Designing an antibody against ribosomal protein uL23

The target is large ribosomal subunit protein uL23 from Syntrophus aciditrophicus: MTELHQIVKRMLVTEKSTLEKDEKNKYYFEVDRRANKIEIRKAVERLLKVTVDDVHVINIKGKKKRTGRIIGKRRDWKKAVVTLAQGNTIDIYHGV

The starting antibody Fv, with each chain numbered sequentially, is: VH: EVQLVESGGGLVQPDGSLRLSCAVSGYPLSGYTYSNWIRQAPGKGLEWVASVSYDAEPYYNPSVKGRITISRDDSKNTFYLQMNSLRAEDTAVYYCAREGSRLFVISFDVWGQGTLVTVSS VL: DIQLTQSPSSLSASVGDRVTITCRASQSLSSFYGNVLNWYQQKPGKAPKLLIYAASTLQSGVPSRFSGSGSGTDFTLTISSLQPEDFATYYCQQFYSVSATFGQGTKVEIK

Predicted complex (target, then binder):
Amino acid sequence: MTELHQIVKRMLVTEKSTLEKDEKNKYYFEVDRRANKIEIRKAVERLLKVTVDDVHVINIKGKKKRTGRIIGKRRDWKKAVVTLAQGNTIDIYHGV
Amino acid sequence: EVQLVESGGGLVQPDGSLRLSCAVSGYPLSGYTYSNWIRQAPGKGLEWVASVSYDAEPYYNPSVKGRITISRDDSKNTFYLQMNSLRAEDTAVYYCAREGSRLFVISFDVWGQGTLVTVSS
Amino acid sequence: DIQLTQSPSSLSASVGDRVTITCRASQSLSSFYGNVLNWYQQKPGKAPKLLIYAASTLQSGVPSRFSGSGSGTDFTLTISSLQPEDFATYYCQQFYSVSATFGQGTKVEIK
Repeated sequence: MTELHQIVKRMLVTEKSTLEKDEKNKYYFEVDRRANKIEIRKAVERLLKVTVDDVHVINIKGKKKRTGRIIGKRRDWKKAVVTLAQGNTIDIYHGV
Repeated sequence: EVQLVESGGGLVQPDGSLRLSCAVSGYPLSGYTYSNWIRQAPGKGLEWVASVSYDAEPYYNPSVKGRITISRDDSKNTFYLQMNSLRAEDTAVYYCAREGSRLFVISFDVWGQGTLVTVSS
Repeated sequence: DIQLTQSPSSLSASVGDRVTITCRASQSLSSFYGNVLNWYQQKPGKAPKLLIYAASTLQSGVPSRFSGSGSGTDFTLTISSLQPEDFATYYCQQFYSVSATFGQGTKVEIK
């Protein structure tokens, strides 16, 4: 596990992720595009101080954006869906 | 009250072996807290040596990998540092330490008093 | 690994002085959730004591005359009015990657 903070970039909070957190103990993260499931599990456990049951990764293609005659593309990124072991939760806003 | 107490230091010959112990009270090692060894050579700064996780997964400073093994015994609430093939540069006070609870930050919020290891030729 | 360089290596000061110590990292210690740098105080013959974590958050029980600031690669520990018990060696520390490293220390001595 070589790049803890470079592997787990931030937790994603949406209506879907909030519902899955409450019902299925699943948490969504933006992660390094090059990170594998094992590296992501270890980084989440180390930084968020929890036990992880499962990691599922999803490669997200950047959306194309047109501004006048110029076509830009947002960067591709990787999303991780992390299932915590029973009894584990993450509360970033109150975890001080 | 959280306390960490190191033991097992002493005088050892080069290429010898020594096992340090850190007896922990006030929290269970089986929780989500990582346990650490940090050392300090006489008159020098601090050097992180190793960490062990709640599920006994070890992490080492590259400078000591292959010669040092960190382990834990949850039934005794104690973790250990097994040092082999000792060299003069391993002479130091060895501290055990607990990590703080702030997410995304790895700090050492509680320390033991330290145990001196002397490697003399 | 990430090198931490403290400045100065030592200083002499009088009780009541404002003391500033810097720590520079060889790479950024910023994350989405803050800056991953901690400060410790160590007196002779004693274990280090955590003063500040996450660059600027005071550890419980630490006097308010201690403060931390900075971001990215440049960090500062400030003692607003030096007290007799503050003569010690101060270390910065990171654990941003897989290995923790400490600065070389700054010794604060009585003038």

All structures and binding effects here are computed predictions, with no experimental measurements behind them.

The first variant, heavy-chain Gly100Trp, is predicted to bind more weakly than the starting design. This CDR-H3 glycine uses its backbone to hydrogen-bond with the target's Lys49. With tryptophan, the complex cannot be placed reliably, so the new contacts are unknown. The loop may need glycine's flexibility or lack room for a large ring.

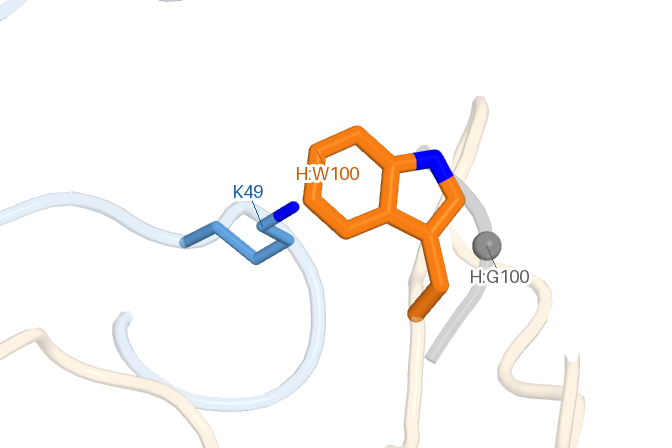
Heavy-chain Gly100Trp beside target Lys49, with the old residue in gray, the new one in orange and the target in blue. Here and below, any dashes link polar atoms that lie close in one sampled model; the text follows the consensus of the predictions, so the two can differ.

Light-chain Ser97Asp is expected to reduce affinity. The serine, in CDR-L3, only grazes the target's Thr2 and Leu4, and the aspartate version has no dependable pose. Such light contacts explain little, though a negative charge might sit poorly near the target's Glu3. The starting design remains the current lead.

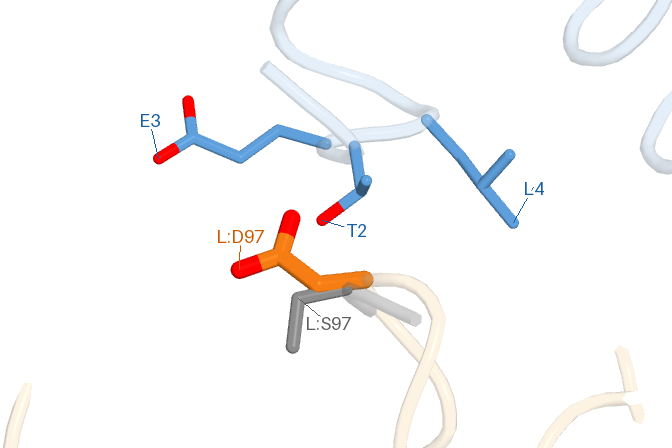
Light-chain Ser97Asp with target Thr2, Glu3 and Leu4.

With heavy-chain Tyr34Ala, the antibody is predicted to bind much more weakly. The CDR-H1 tyrosine rests against Arg46 on a target helix, and the model finds no convincing arrangement without it. An aromatic ring offers a broad surface for arginine's long chain and flat, charged tip, which alanine's methyl group probably cannot replace.

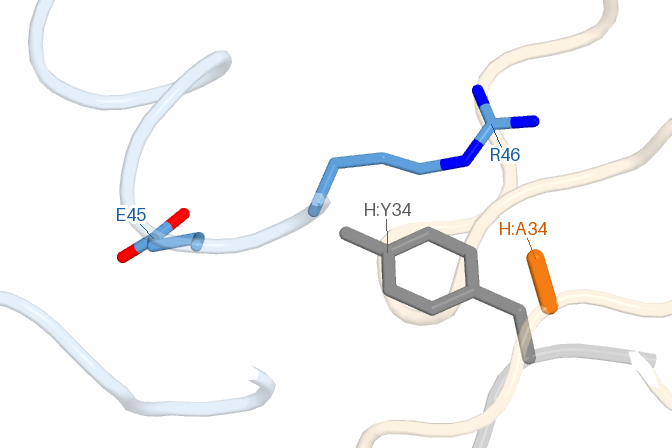
Heavy-chain Tyr34Ala with target Glu45 and Arg46.

Heavy-chain Phe104Ile + light-chain Phe32Ile is expected to reduce affinity sharply. Heavy-chain Phe104, in CDR-H3, nestles among the target's His5, Leu47, Leu48 and Ile92, while its backbone hydrogen-bonds to His5 and Leu47. Light-chain Phe32, in CDR-L1, lies against the target's Arg10. Isoleucine is also hydrophobic, but its shorter, branched shape may fit where a flat ring did only poorly. The variant's pose is uncertain, and neither swap can be blamed separately.

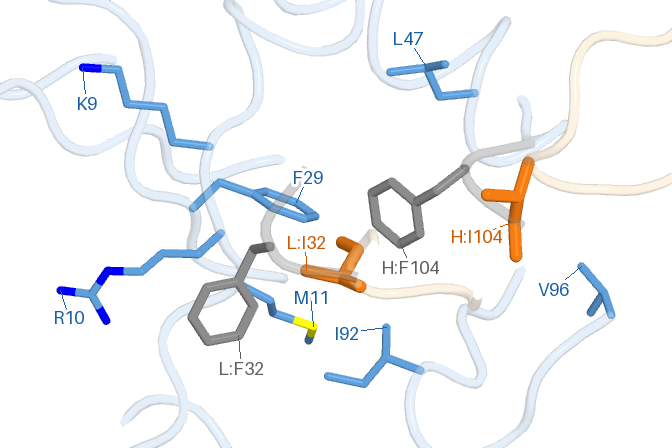
Heavy-chain Phe104Ile + light-chain Phe32Ile, with target residues including Arg10, Leu47 and Ile92.

A large drop in predicted affinity follows light-chain Phe95Asp. This CDR-L3 phenylalanine is another ring against the target's Arg46. Aspartate could in principle pair with arginine, but no trustworthy pose emerges. Heavy-chain Glu99 already supplies that salt bridge, so the swap likely trades useful packing for a charge that is costly to bury.

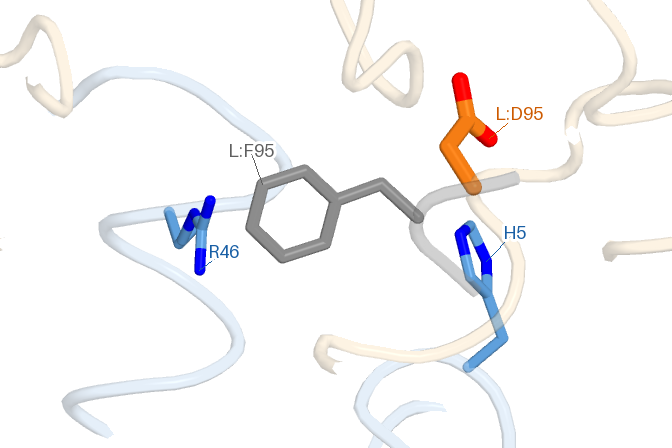
Light-chain Phe95Asp with target His5 and Arg46.

Light-chain Tyr33Pro + light-chain Ser97Asp is predicted to bind far more weakly, and its placement is unresolved. The CDR-L1 tyrosine normally covers the target's Arg10 and Ile92 and hydrogen-bonds to the backbone of Met11. Proline has neither the reach nor the hydroxyl, and it restricts the loop. Since Ser97Asp alone costs less, the proline probably adds to the damage.

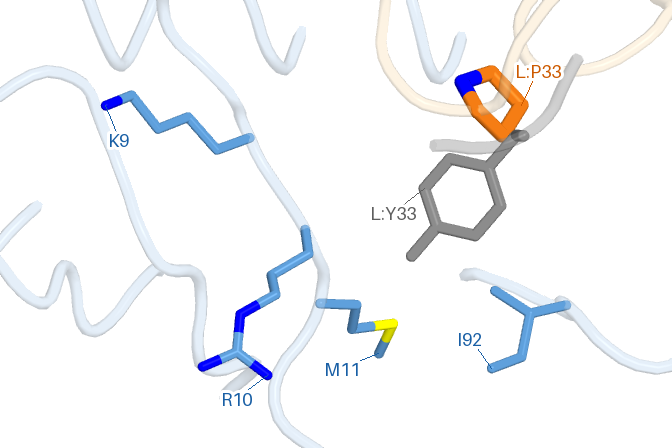
Light-chain Tyr33Pro with target Lys9, Arg10, Met11 and Ile92.

Heavy-chain Ser51Arg + heavy-chain Gly100Ser is expected to reduce affinity greatly. Ser51, in CDR-H2, just brushes the target's Arg46, so an arginine there could bring both crowding and repulsion. The other swap again removes the glycine that bonds to the target's Lys49. With two changes and no reliable structure, the cause stays open. None of the swaps so far is kept.

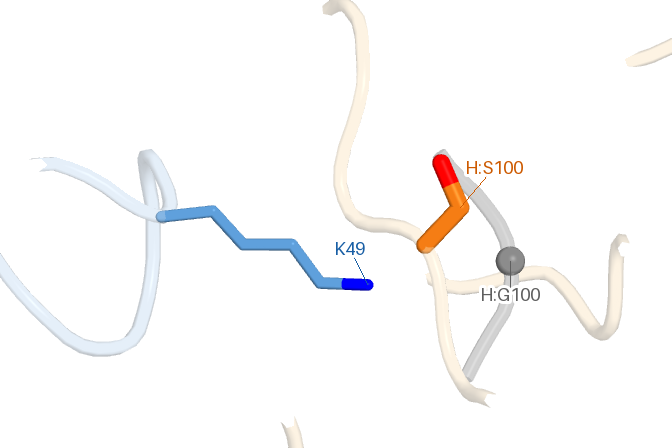
Heavy-chain Gly100Ser beside target Lys49.

Heavy-chain Asp55Arg is expected to enhance affinity. The CDR-H2 aspartate sat close to the target's Glu45, negative against negative. Arginine forms a salt bridge with Glu45, leans on it and on Arg41, and hydrogen-bonds to the target's Val52 backbone. Turning repulsion into attraction apparently outweighs the new closeness to positive Arg41.

Nearby, heavy-chain Glu57 switches its salt bridge from the target's Lys42 to Arg41, while heavy-chain Gly100 loses its bond to Lys49. This variant becomes the current lead.

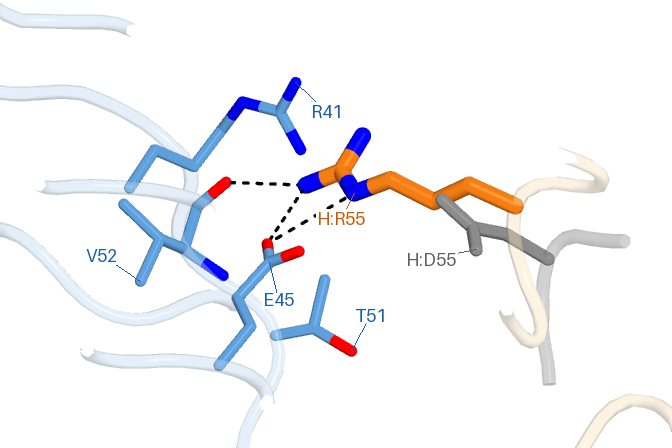
Heavy-chain Asp55Arg with target Arg41, Glu45, Thr51 and Val52.

Adding heavy-chain Glu57Arg gives a design predicted to bind more weakly than the current lead. The glutamate pairs with the target's Arg41 but lies near Glu45. Arginine reverses this, pairing with Glu45 and facing Arg41's like charge. Heavy-chain Tyr34 and Tyr59 gain contacts, but heavy-chain Tyr32 leaves the target's Lys49 and heavy-chain Tyr54 loses its bond to the Val50 backbone. This mixed-charge patch seems better served by one partner of each sign, so Glu57 stays.

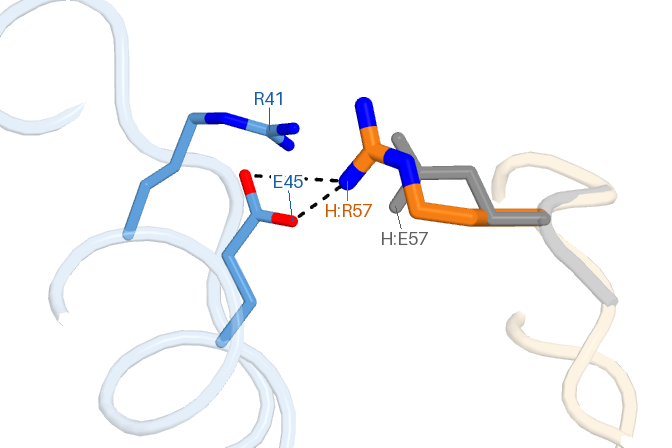
Heavy-chain Glu57Arg with target Arg41 and Glu45, the old binder overlaid on the new pose.

The variant heavy-chain Tyr32His + light-chain Phe32Tyr is predicted to bind more tightly. In CDR-H1, the tyrosine touched the target's Lys49 and Asn88, hydrogen-bonding to the latter. Histidine keeps that bond, adds bonds to Thr51 and the Lys49 backbone, and rests against Lys49 and Val50. A compact ring with two nitrogens plausibly suits this polar loop. The new light-chain tyrosine lies on the target's Arg10, as phenylalanine did.

Heavy-chain Gly100 also regains its bond to the target's Lys49, and heavy-chain Leu103 gains a backbone bond to Gly95. The histidine shows the more visible change, but neither swap is tested alone. Both enter the current lead.

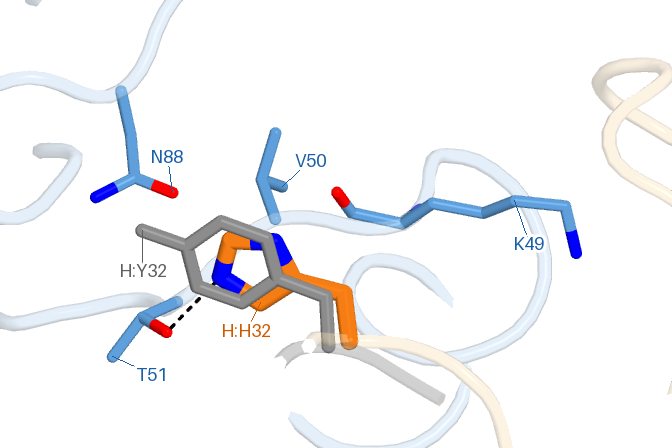
Heavy-chain Tyr32His with target Lys49, Val50, Thr51 and Asn88.

For heavy-chain Arg55Tyr + heavy-chain Leu103Gln, predicted affinity falls steeply. Tyrosine still touches and hydrogen-bonds to the target's Glu45, but gives up the salt bridge and the Val52 bond. Heavy-chain Glu57 also loses its pairing with Arg41. Leu103, in CDR-H3, sat against the target's Leu48, Lys49, Ile92 and Gly95, whereas glutamine makes no lasting contact. A polar amide probably suits that largely greasy surface poorly, though either swap could contribute. The pair is dropped.

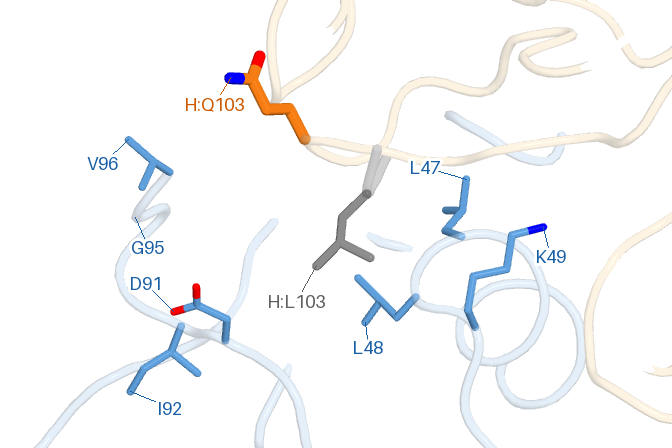
Heavy-chain Leu103Gln with target residues including Leu48, Lys49, Ile92 and Gly95.

Heavy-chain Leu103Trp is expected to reduce affinity. Tryptophan keeps the target's Leu48 and Ile92 and reaches Met11 and Ile90, but leaves Lys49 and Gly95. Its neighbors suffer too: heavy-chain Phe104 and light-chain Tyr33 both lose Ile92, and heavy-chain Gly100 loses its Lys49 bond. The large ring seems to win its contacts by displacing others. Leucine, hydrophobic but smaller, stays.

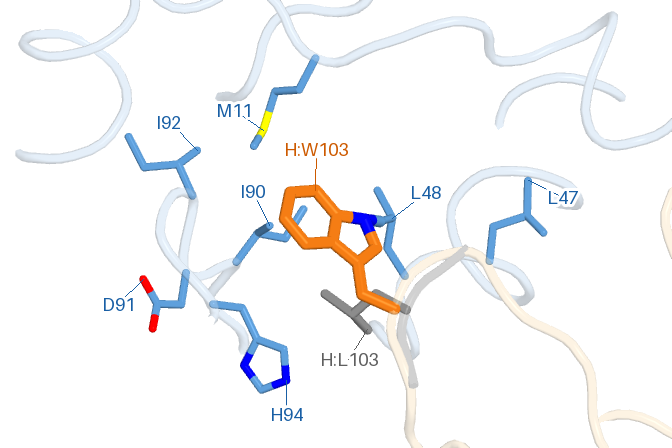
Heavy-chain Leu103Trp with target residues including Met11, Leu48, Ile90 and Ile92.

With light-chain Tyr96Trp, the design is predicted to bind more tightly. The CDR-L3 tyrosine lay against the target's Glu3 and His5, with backbone bonds to Leu4 and His5. Tryptophan retains only the His5 packing and backbone bond, so its own contacts do not explain the gain.

The benefit may come from the surrounding adjustment. Heavy-chain Glu99 adds a salt bridge to the target's Lys49, and heavy-chain Ile106 and light-chain Phe95 both reach Leu4, although contacts with Val8, Leu47 and His5 are lost elsewhere. The swap joins the current lead.

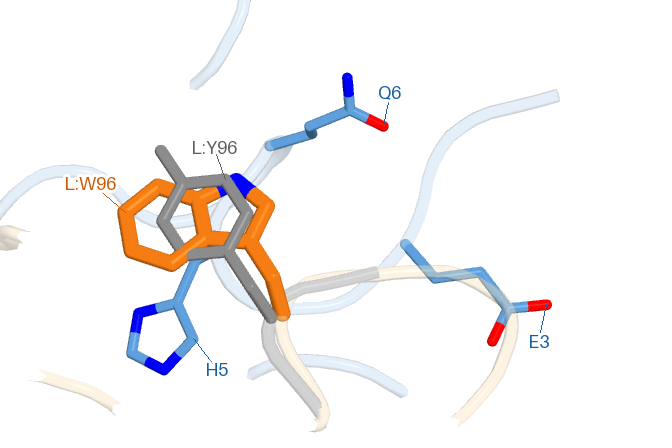
Light-chain Tyr96Trp with target Glu3, His5 and Gln6.

Heavy-chain Ile106Leu is expected to reduce affinity. The CDR-H3 isoleucine touches the target's Leu4 and Arg46, while leucine keeps Arg46 and exchanges Leu4 for Leu47. CDR-L3 gains contacts along the target's N-terminus, but light-chain Phe95 loses Leu4 and heavy-chain Glu99 loses its salt bridge to Lys49. The two side chains are isomers, so the position of the branch appears to matter. Isoleucine is retained.

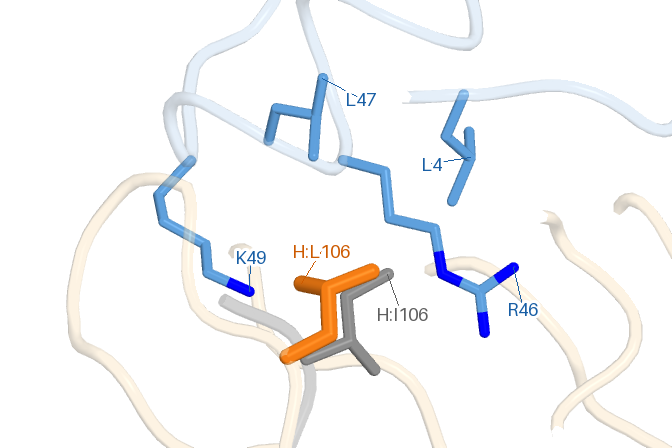
Heavy-chain Ile106Leu with target Leu4, Arg46, Leu47 and Lys49.

On its own, heavy-chain Arg55Tyr is predicted to bind more weakly than the current lead. Tyrosine again offers the target's Glu45 packing and a hydrogen bond, without the salt bridge or the Val52 bond. Heavy-chain Glu57 moves from Arg41 to Lys42, and heavy-chain Ser51 and Tyr54 lose their bonds to Arg46 and Glu45, respectively. Arginine's charge and reach likely organize this area. The loss is smaller than in the earlier pairing, suggesting that Leu103Gln added harm there, though the background differs by one swap.

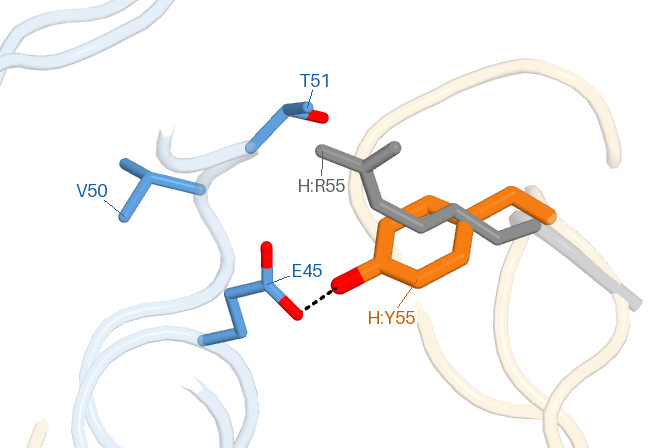
Heavy-chain Arg55Tyr with target Glu45, Val50 and Thr51, the old binder overlaid on the new pose.

The best design overall carries heavy-chain Tyr32His + heavy-chain Asp55Arg + light-chain Phe32Tyr + light-chain Tyr96Trp. It has a confidently modelled interface and is predicted to bind much more tightly than the start.

Its sequence is: VH: EVQLVESGGGLVQPDGSLRLSCAVSGYPLSGHTYSNWIRQAPGKGLEWVASVSYRAEPYYNPSVKGRITISRDDSKNTFYLQMNSLRAEDTAVYYCAREGSRLFVISFDVWGQGTLVTVSS VL: DIQLTQSPSSLSASVGDRVTITCRASQSLSSYYGNVLNWYQQKPGKAPKLLIYAASTLQSGVPSRFSGSGSGTDFTLTISSLQPEDFATYYCQQFWSVSATFGQGTKVEIK

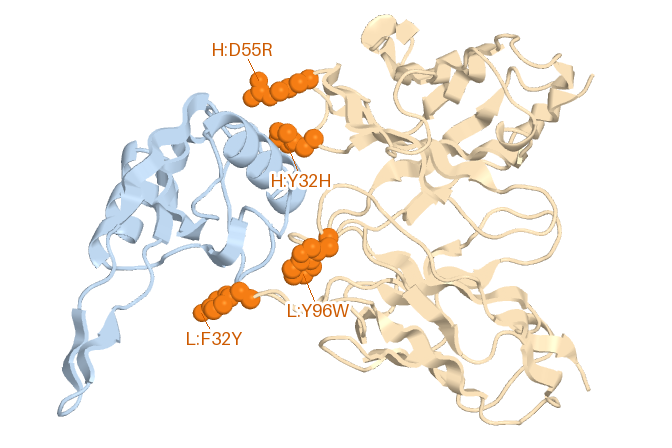
The final complex, with the target in pale blue, the antibody in pale orange and the changed side chains as orange spheres.

For this target, the predictions favor surrounding Arg46 with aromatic rings at heavy-chain 34 and light-chain 95, alongside heavy-chain Glu99, which also pairs with Lys49. The target's Glu45 and Arg41 are best met by arginine at heavy-chain 55 and glutamate at 57. Its hydrophobic patch of Leu47, Leu48 and Ile92 is served by heavy-chain Phe104 and the moderately sized Leu103, and its Leu4 by heavy-chain Ile106.

Around the edges, the favored design puts heavy-chain His32 against the target's loop from Lys49 to Thr51, light-chain Tyr32 and Tyr33 over Arg10, and light-chain Trp96 against His5. The predictions argue against stripping those rings, placing aspartate at light-chain 95 or 97, enlarging heavy-chain Gly100 or Leu103, and giving heavy-chain 55 and 57 the same charge.